Side-chain requirements of an antibody against the CCN5 VWFC domain

The VWFC domain of mouse CCN family member 5 (CCN5) posed a problem of mixed chemistry. Its small, cysteine-rich fold placed hydrophobic side chains and strand backbone beside charged and polar groups, so a binder had to cover the former without depriving the latter of hydrogen bonds. None of the binders described here was made or assayed, and all structures and binding effects were computed.

The target sequence was: GSCEVNGRRYLDGETFKPNCRVLCRCDDGGFTCLPLCSEDVRLPSWDCPRPRRIQVPGRCCPEWVCD

The starting antibody Fv was: VH: EVQLVESGGGLVQPGGSLRLSCAASGFTLSSNVMNWVRQAPGKGLEWVGEILSKARSYTTHYAESVKGRFTISRDDSKNSLYLQMNSLKTEDTAVYYCARSAGFKILNRWYYFYMDPWGQGTTVTVSS VL: DIVMTQTPLSLSVTPGQPASISCKSSQSFDSLLIDLLLNWVLQKPGQSPQRLIYEASKLASGVPDRFSGSGSGTDFTLKISRVEAEDVGVYYCMQGEGSFTFGQGTKLEIK

Backbone model:
Amino acid sequence: GSCEVNGRRYLDGETFKPNCRVLCRCDDGGFTCLPLCSEDVRLPSWDCPRPRRIQVPGRCCPEWVCD
Amino acid sequence: EVQLVESGGGLVQPGGSLRLSCAASGFTLSSNVMNWVRQAPGKGLEWVGEILSKARSYTTHYAESVKGRFTISRDDSKNSLYLQMNSLKTEDTAVYYCARSAGFKILNRWYYFYMDPWGQGTTVTVSS
Amino acid sequence: DIVMTQTPLSLSVTPGQPASISCKSSQSFDSLLIDLLLNWVLQKPGQSPQRLIYEASKLASGVPDRFSGSGSGTDFTLKISRVEAEDVGVYYCMQGEGSFTFGQGTKLEIK
């Protein structure tokens, strides 16, 4: 079946990005999505003290910054 | 025109039961996530629970404050959503709204874009 | 669980003047999607809530352009560039990660 969000209909199997960090697909009446930035799902190496994510101008995905 | 209309509210004693209904028109209920939200007198909004679409096996989830006492169901052939409330407590006194949402899944977690539309609400009073 | 904190809880505004409402979320494991899931709803006196802004900054259909939403991360703002009498009511931020969570609400009144 099709999916609908904000008045827009998507066919089964059709994809879209709600923003640059997430890819979604219509799967039989529901959306299944994948995160596109590893920085949103993985912590940096253990040798990164006080890790913080920052947004970098001109890039979609954030970067990890250490002290 | 997309519309939701709740009914079935009323006065009930603590420990009692009540069943609320939500009739949808202007859209097909079967492909949507549906929610119940309540608002105690003079208070803010509190999510009560959800029921997912047929494609998601009508899976339900509930707020901890109502889990085990409330049951959400739907009848897609009647385009209707239901809330069965058992073992009612005075703190369940509220206006109950139904609302449509659109959800998506990443791994094992659900995310929901918005709630639109909302119904007009039906009042439940739990009092001795 | 994610906690949504609104400030101020009450706001009294002279007609024609701007208004600003803040909403801050607690961080959760997956809260980085919150700008996709951040909504503002308005509950006018005696009415049910109605969608005002979705995806942090997108206006719902029929909402005048004097309303705007902004923010990212954990800090979000709703602004009204010029308050009108029809804008009175309670404004809630809400987010949809895992379940819906609402802020406490901000009551807007005309001074």
């Amino acid at each position: 079946g099709s999916c609908e969000v904000n008045g827009r209909r998507y066919l089964d199997g059709e994809t879209f990005k709600p923003n640059c960090r997430v890819l979604c697909r219509c799967d039989d009446g529901g959306f299944t999505c994948l995160p596109l930035c590893s920085e949103d799902v993985r912590l940096p190496s253990w040798d990164c003290p006080r890790p913080r994510r920052i947004q970098v101008p001109g890039r979609c995905c954030p970067e990890w910054v250490c002290d | 025109e997309v519309q939701l209309v709740e009914s079935g509210g009323g006065l009930v004693q603590p420990g009692g039961s009540l069943r609320l209904s939500c009739a949808a028109s202007g859209f097909t209920l079967s492909s949507n996530v549906m929610n119940w939200v309540r608002q105690a007198p003079g208070k803010g909004l509190e999510w009560v629970g959800e029921i997912l679409s047929k494609a998601r096996s009508y899976t339900t989830h509930y707020a901890e404050s109502v889990k085990g006492r409330f049951t959400i169901s739907r009848d897609d052939s009647k385009n209707s959503l239901y809330l069965q409330m058992n073992s009612l407590k005075t703190e369940d006194t509220a206006v109950y709204y139904c609302a449509r949402s659109a959800g998506f899944k990443i791994l094992n977690r659900w995310y929901y874009f918005y709630m639109d539309p909302w119904g007009q609400g039906t009042t439940v009073t739990v009092s001795s | 669980d994610i906690v949504m904190t609104q400030t101020p809880l009450s706001l009294s505004v002279t007609p024609g003047q701007p208004a600003s409402i803040s909403c801050k979320s607690s961080q959760s494991f997956d809260s980085l999607l919150i700008d996709l899931l951040l909504n503002w709803v308005l509950q006018k006196p005696g009415q049910s809530p109605q969608r005002l802004i979705y995806e942090a900054s997108k206006l719902a259909s029929g909402v005048p352009d004097r309303f705007s939403g902004s923010g990212s991360g954990t800090d979000f703002t709703l602004k009204i560039s010029r308050v009108e009498a029809e804008d009175v009511g309670v404004y809630y931020c809400m987010q949809g990660e895992g379940s819906f969570t609402f802020g406490q609400g901000t009551k807007l009144e005309i001074k």

Residues were numbered sequentially along each chain, rather than by an antibody scheme. HC and LC denote the binder's heavy and light chains, and residues with neither prefix belong to the target. Each design was built from and compared with the working design, the best so far, which changed only where stated.

The first design carried HC A55S in CDR-H2, where alanine had rested against target G29. Predicted affinity was maintained relative to the starting Fv. Serine hydrogen-bonded to the backbone of D28 and G30, but these bonds may merely have replaced ones with water.

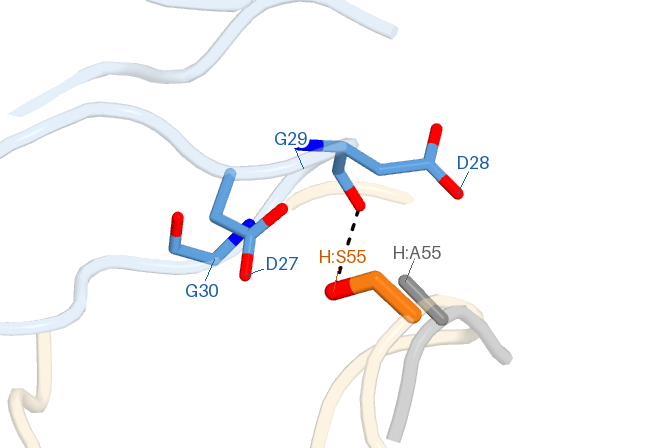
HC A55S beside target D27, D28, G29 and G30, with the old side chain gray, the new one orange and target residues blue. Dashes in these pictures mark polar contacts in a single prediction; the description keeps to bonds found in a majority of the models.

HC K105M was paired with LC L36I. The CDR-H3 lysine had formed backbone-to-backbone hydrogen bonds with F31 and C33, and the CDR-L1 leucine had touched P18. After both mutations, computed affinity was about the same. Both replacements preserved those contacts, as might be expected when one long, unbranched side chain replaced another and leucine gave way to its isomer.

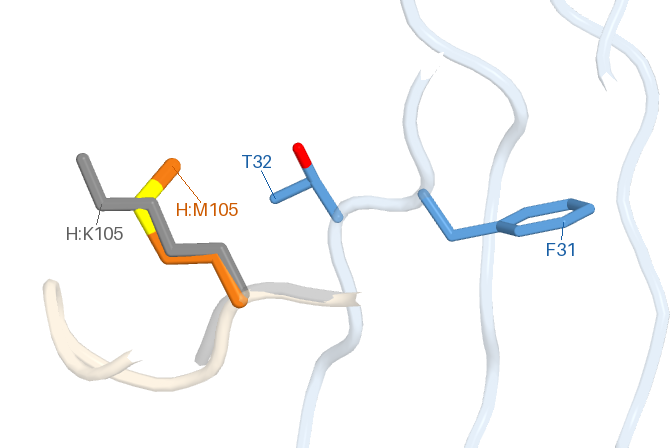
HC K105M beside target F31 and T32.

HC K105L alone altered the same backbone partner of F31 and C33. This variant was predicted to bind less avidly than the working design. No reliable binding mode emerged. Since methionine had been tolerated, branching seemed a likelier cause than loss of charge.

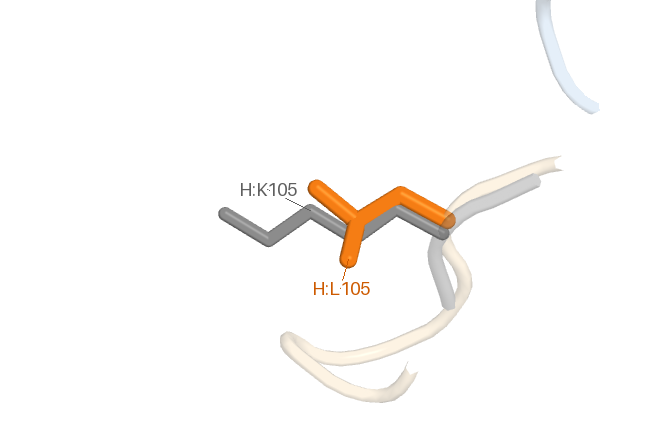
HC K105L, with the old binder laid onto the new pose and no target residue close enough to draw.

Another design combined HC Y114L with LC L32Y. The CDR-H3 tyrosine had contacted V5 and N6, bonding to the latter's backbone, while the CDR-L1 leucine had lain against D40 and R53. The modelled interaction kept roughly the strength of the working design. In a different pose, HC L114 retained only V5, whereas LC Y32 reached R21 and P62 and hydrogen-bonded to D40 and R53. Gains and losses may have cancelled.

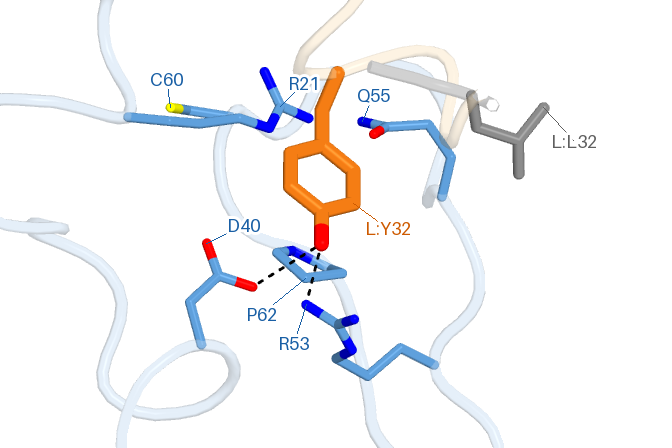
LC L32Y near target R21, D40, R53 and P62, with the old binder laid onto the new pose.

HC K105V and LC Y54M changed the lysine paired with F31 and C33 and a framework tyrosine that leaned on N6. The predicted complex seemed more loosely bound. Its geometry was too uncertain to interpret. A penalty for branching at HC 105 would fit, although the framework mutation could also have been responsible.

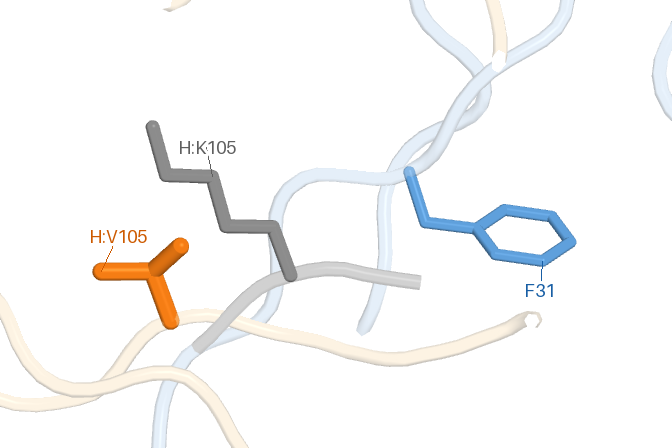
HC K105V beside target F31.

HC R56Y was introduced with HC I106W. The CDR-H2 arginine had touched G30 and hydrogen-bonded to T32, and the CDR-H3 isoleucine had met C33 and P35. In predicted binding, this was neither a gain nor a loss. HC Y56 lay against T32, and HC W106 covered L34, P35 and V41. The pose shifted, however, and HC F104 and HC K105 lost F31, perhaps offsetting the larger hydrophobic surface.

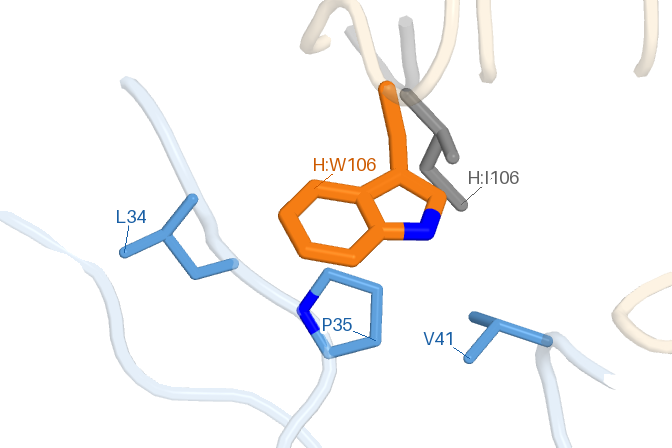
HC I106W near target L34, P35 and V41, with the old binder laid onto the new pose.

LC Y54G removed the framework ring that had rested on N6. Computed affinity probably decreased relative to the working design. Glycine scarcely reached N6 and the binder sat differently, suggesting that the ring helped to orient the target.

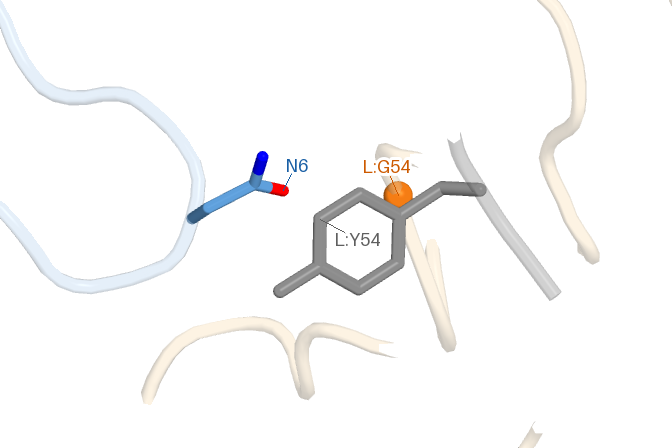
LC Y54G beside target N6.

LC L36W enlarged the residue facing P18. After this mutation, predicted affinity was lower. The complex could not be modelled with confidence, but the earlier tolerance of isoleucine suggested that the indole was too bulky here.

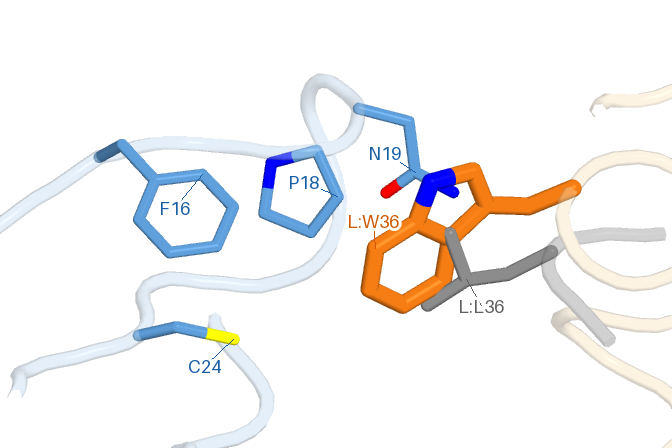
LC L36W near target F16, P18, N19 and C24.

HC A55S returned alongside LC L32V, replacing the alanine at G29 and the leucine at D40 and R53. The variant was expected to bind about as well as the working design. Serine again bonded to the D28 backbone, while valine kept both of leucine's partners and bonded to R21 through its own backbone. A shorter aliphatic side chain apparently sufficed.

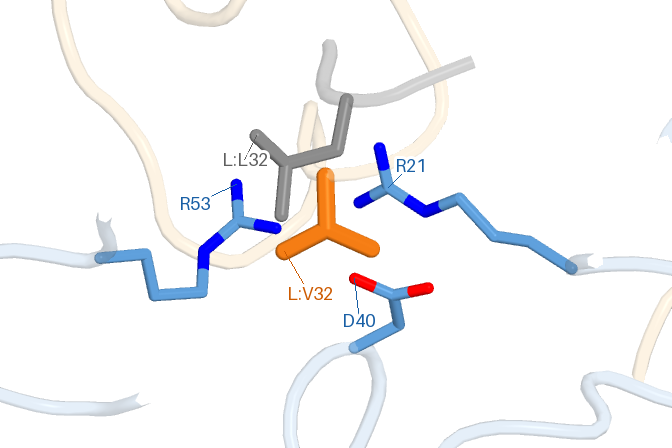
LC L32V near target R21, D40 and R53.

LC L32V, at the same contact with D40 and R53, was then combined with HC F104A, which removed a CDR-H3 ring lying against F31 and C33. The modelled interaction lost strength against the working design. No dependable pose was obtained. Because the valine had been tolerated in another pairing, loss of the phenylalanine's hydrophobic packing was the likelier cause, though it was not isolated.

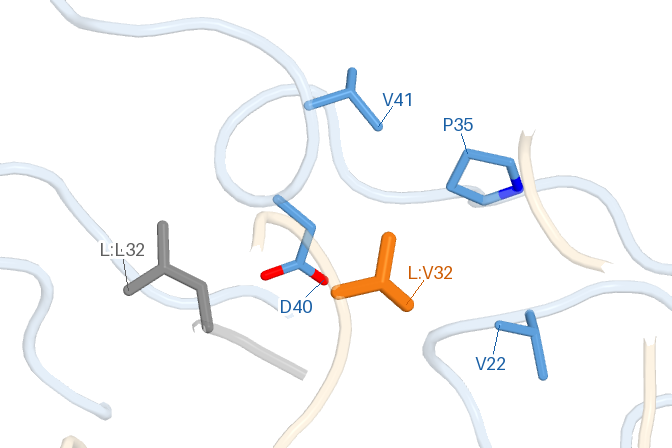
LC L32V near target V22, P35, D40 and V41, with the old binder laid onto the new pose.

HC A102S and LC L32I replaced a CDR-H3 alanine touching V5 and the leucine beside D40 and R53. The predicted complex seemed about as tightly bound. Serine exchanged the V5 contact for a hydrogen bond to the E4 backbone. Isoleucine kept D40 while nearby CDR-L1 backbone took up R53, plausibly an even trade.

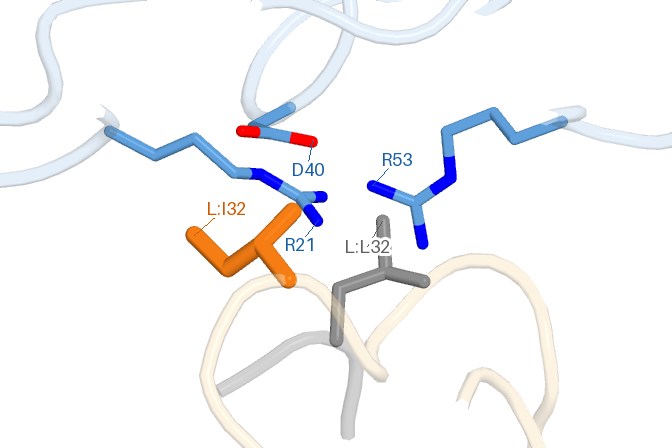
LC L32I near target R21, D40 and R53.

HC I106Y and HC Y114D changed the isoleucine against C33 and P35 and the tyrosine against V5 and N6. In predicted binding, the pair was an improvement, and it was carried into the working design. HC Y106 spread across V22, C33, L34 and P35, whereas HC D114 only grazed N6. HC L107 also reached P35 and V41, and HC R100 formed a salt bridge with E4. Fuller coverage of the hydrophobic patch was a plausible reason, but neither mutation could be credited alone.

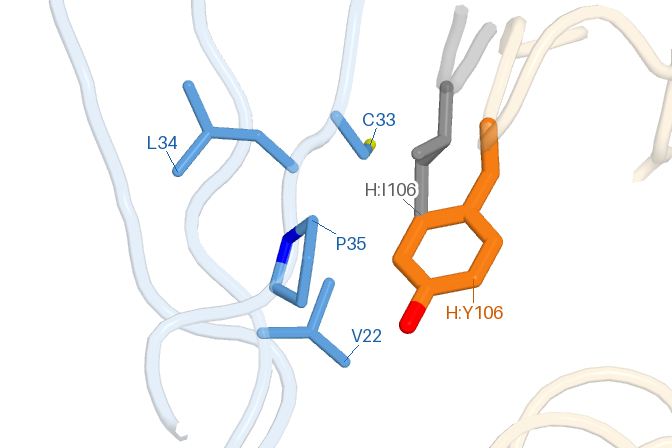
HC I106Y beside target V22, C33, L34 and P35.

On this background, HC G103R was combined with LC L32I. The CDR-H3 glycine had made only marginal contact with F31, and the leucine now lay against R21 and D40. Predicted affinity increased, and this variant became the working design. HC R103 formed a backbone-to-backbone hydrogen bond with F31, LC I32 added V22, and HC F113 also met F31. Replacing flexible glycine may have steadied the strand pairing, although the isoleucine's share remained unresolved.

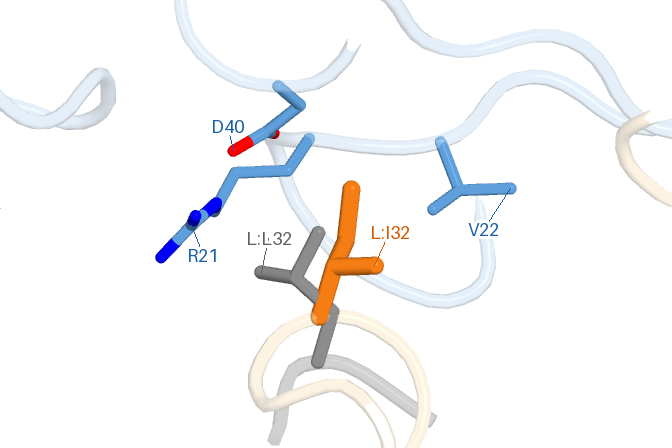
LC L32I near target R21, V22 and D40.

HC L107Q and LC S31Y replaced a CDR-H3 leucine covering P35 and V41 and a CDR-L1 serine at the fringe of R21 and R53. Afterwards, computed affinity was essentially the same. Tyrosine hydrogen-bonded to R21, D40 and R53, but glutamine hardly engaged its neighbours, and LC I32 lost R21 and V22. Polar gains seemed to come at the price of hydrophobic packing.

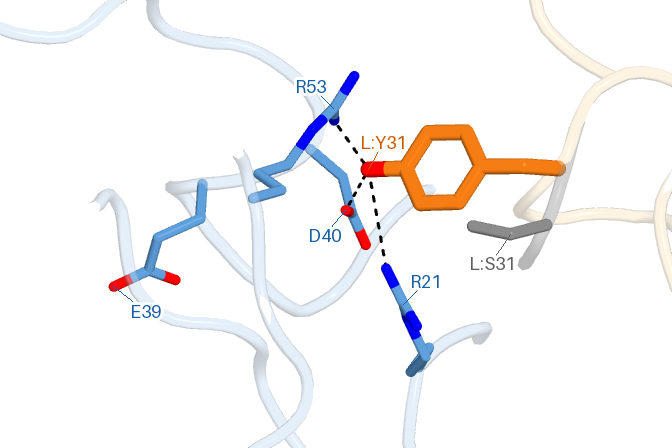
LC S31Y near target R21, E39, D40 and R53.

HC Y106F removed the hydroxyl from the ring spanning V22, C33, L34 and P35. The variant was predicted to bind about as avidly as the working design. Phenylalanine kept all but V22, implying that the hydroxyl contributed little on this nonpolar surface.

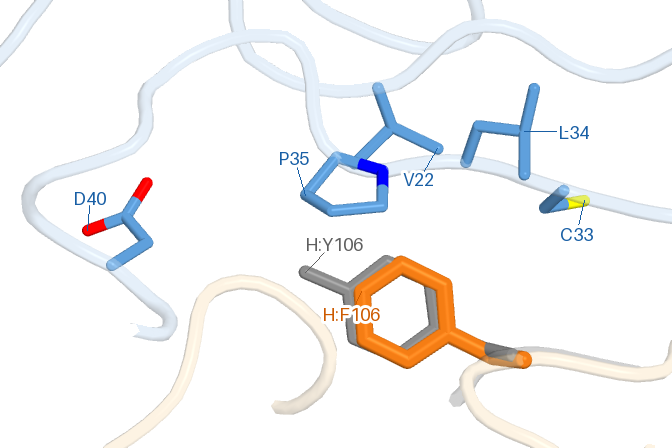
HC Y106F near target V22, C33, L34, P35 and D40.

HC A102Y and HC R103N altered the alanine against V5 and the arginine paired with F31. The modelled interaction lost strength against the working design. Tyrosine still touched V5, but asparagine lacked the backbone bond to F31, and the salt bridge from HC R100 to E4 disappeared. Either tyrosine's bulk or asparagine's low strand propensity could have disturbed the loop.

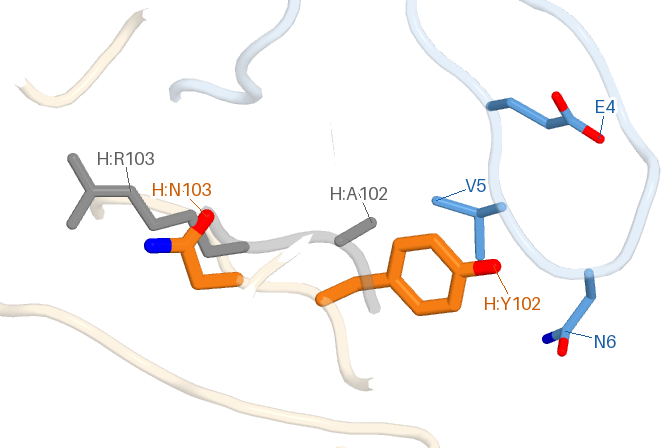
HC A102Y and HC R103N, with target E4, V5 and N6.

HC A55K and HC R103Y replaced an alanine that now only brushed D28 and the same backbone partner of F31. The predicted complex seemed about as tightly bound as before. Lysine formed a salt bridge with D27, without evident net benefit. Tyrosine touched G30 and preserved the bond to F31, suggesting that backbone pairing mattered more at HC 103 than charge.

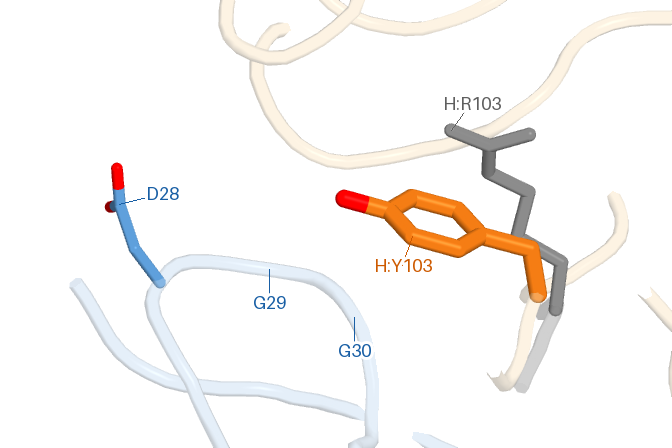
HC R103Y near target D28, G29 and G30.

HC Y106L substituted an aliphatic side chain for the ring over V22, C33, L34 and P35. In predicted binding, it was a slight improvement, and it was retained. Leucine kept V22, C33 and L34 but released P35, while LC S31 gained a hydrogen bond to R21. It may have fitted the patch more comfortably, although the contacts did not clearly explain the difference.

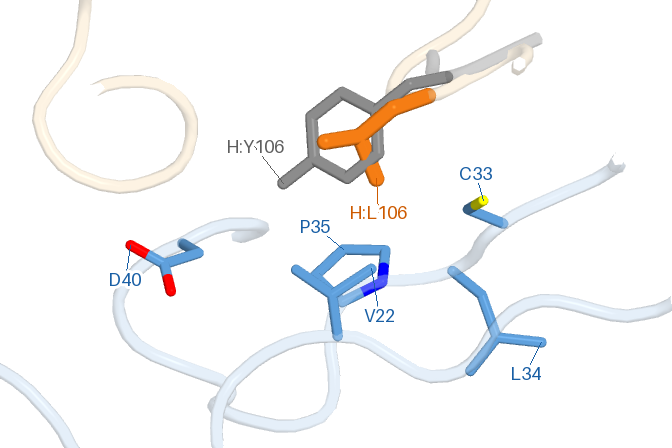
HC Y106L near target V22, C33, L34, P35 and D40.

The best design overall thus carried HC G103R, HC I106L, HC Y114D and LC L32I. It was predicted to bind far better than the starting Fv, with a confidently modelled interface. Its sequence was: VH: EVQLVESGGGLVQPGGSLRLSCAASGFTLSSNVMNWVRQAPGKGLEWVGEILSKARSYTTHYAESVKGRFTISRDDSKNSLYLQMNSLKTEDTAVYYCARSARFKLLNRWYYFDMDPWGQGTTVTVSS VL: DIVMTQTPLSLSVTPGQPASISCKSSQSFDSILIDLLLNWVLQKPGQSPQRLIYEASKLASGVPDRFSGSGSGTDFTLKISRVEAEDVGVYYCMQGEGSFTFGQGTKLEIK

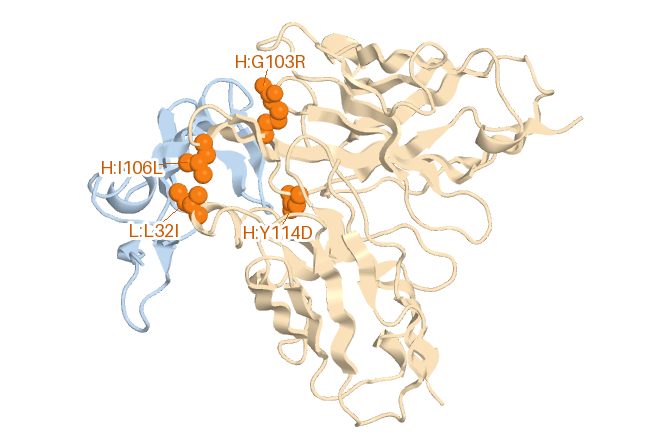
The whole final complex, with the target pale blue, the binder pale orange and side chains differing from the start as orange spheres.

Taken together, the predictions favored a CDR-H3 that paired its backbone with target F31 and C33 through HC 103 and HC 105. Arginine or tyrosine served at HC 103, and unbranched lysine or methionine at HC 105. Hydrophobic residues surrounded this pairing, with HC F104 on F31 and C33, HC F113 on V5 and F31, and HC 106 on V22, C33 and L34, where leucine was slightly preferred to tyrosine. A small residue suited HC 102, HC R100 complemented E4, and HC 114 needed no aromatic ring. The light chain was well served by medium-sized aliphatic residues at LC 32 and LC 36, and by LC Y54 against N6.

The predictions disfavored leucine at HC 105, tryptophan at LC 36 and probably glycine at LC 54. Paired mutations also cast doubt on HC K105V with LC Y54M, on HC F104A, and on HC A102Y with HC R103N. Designs that added peripheral hydrogen bonds or salt bridges often left predicted affinity unchanged, so the favored binder was above all one that kept the strand pairing and covered the hydrophobic surface beside it.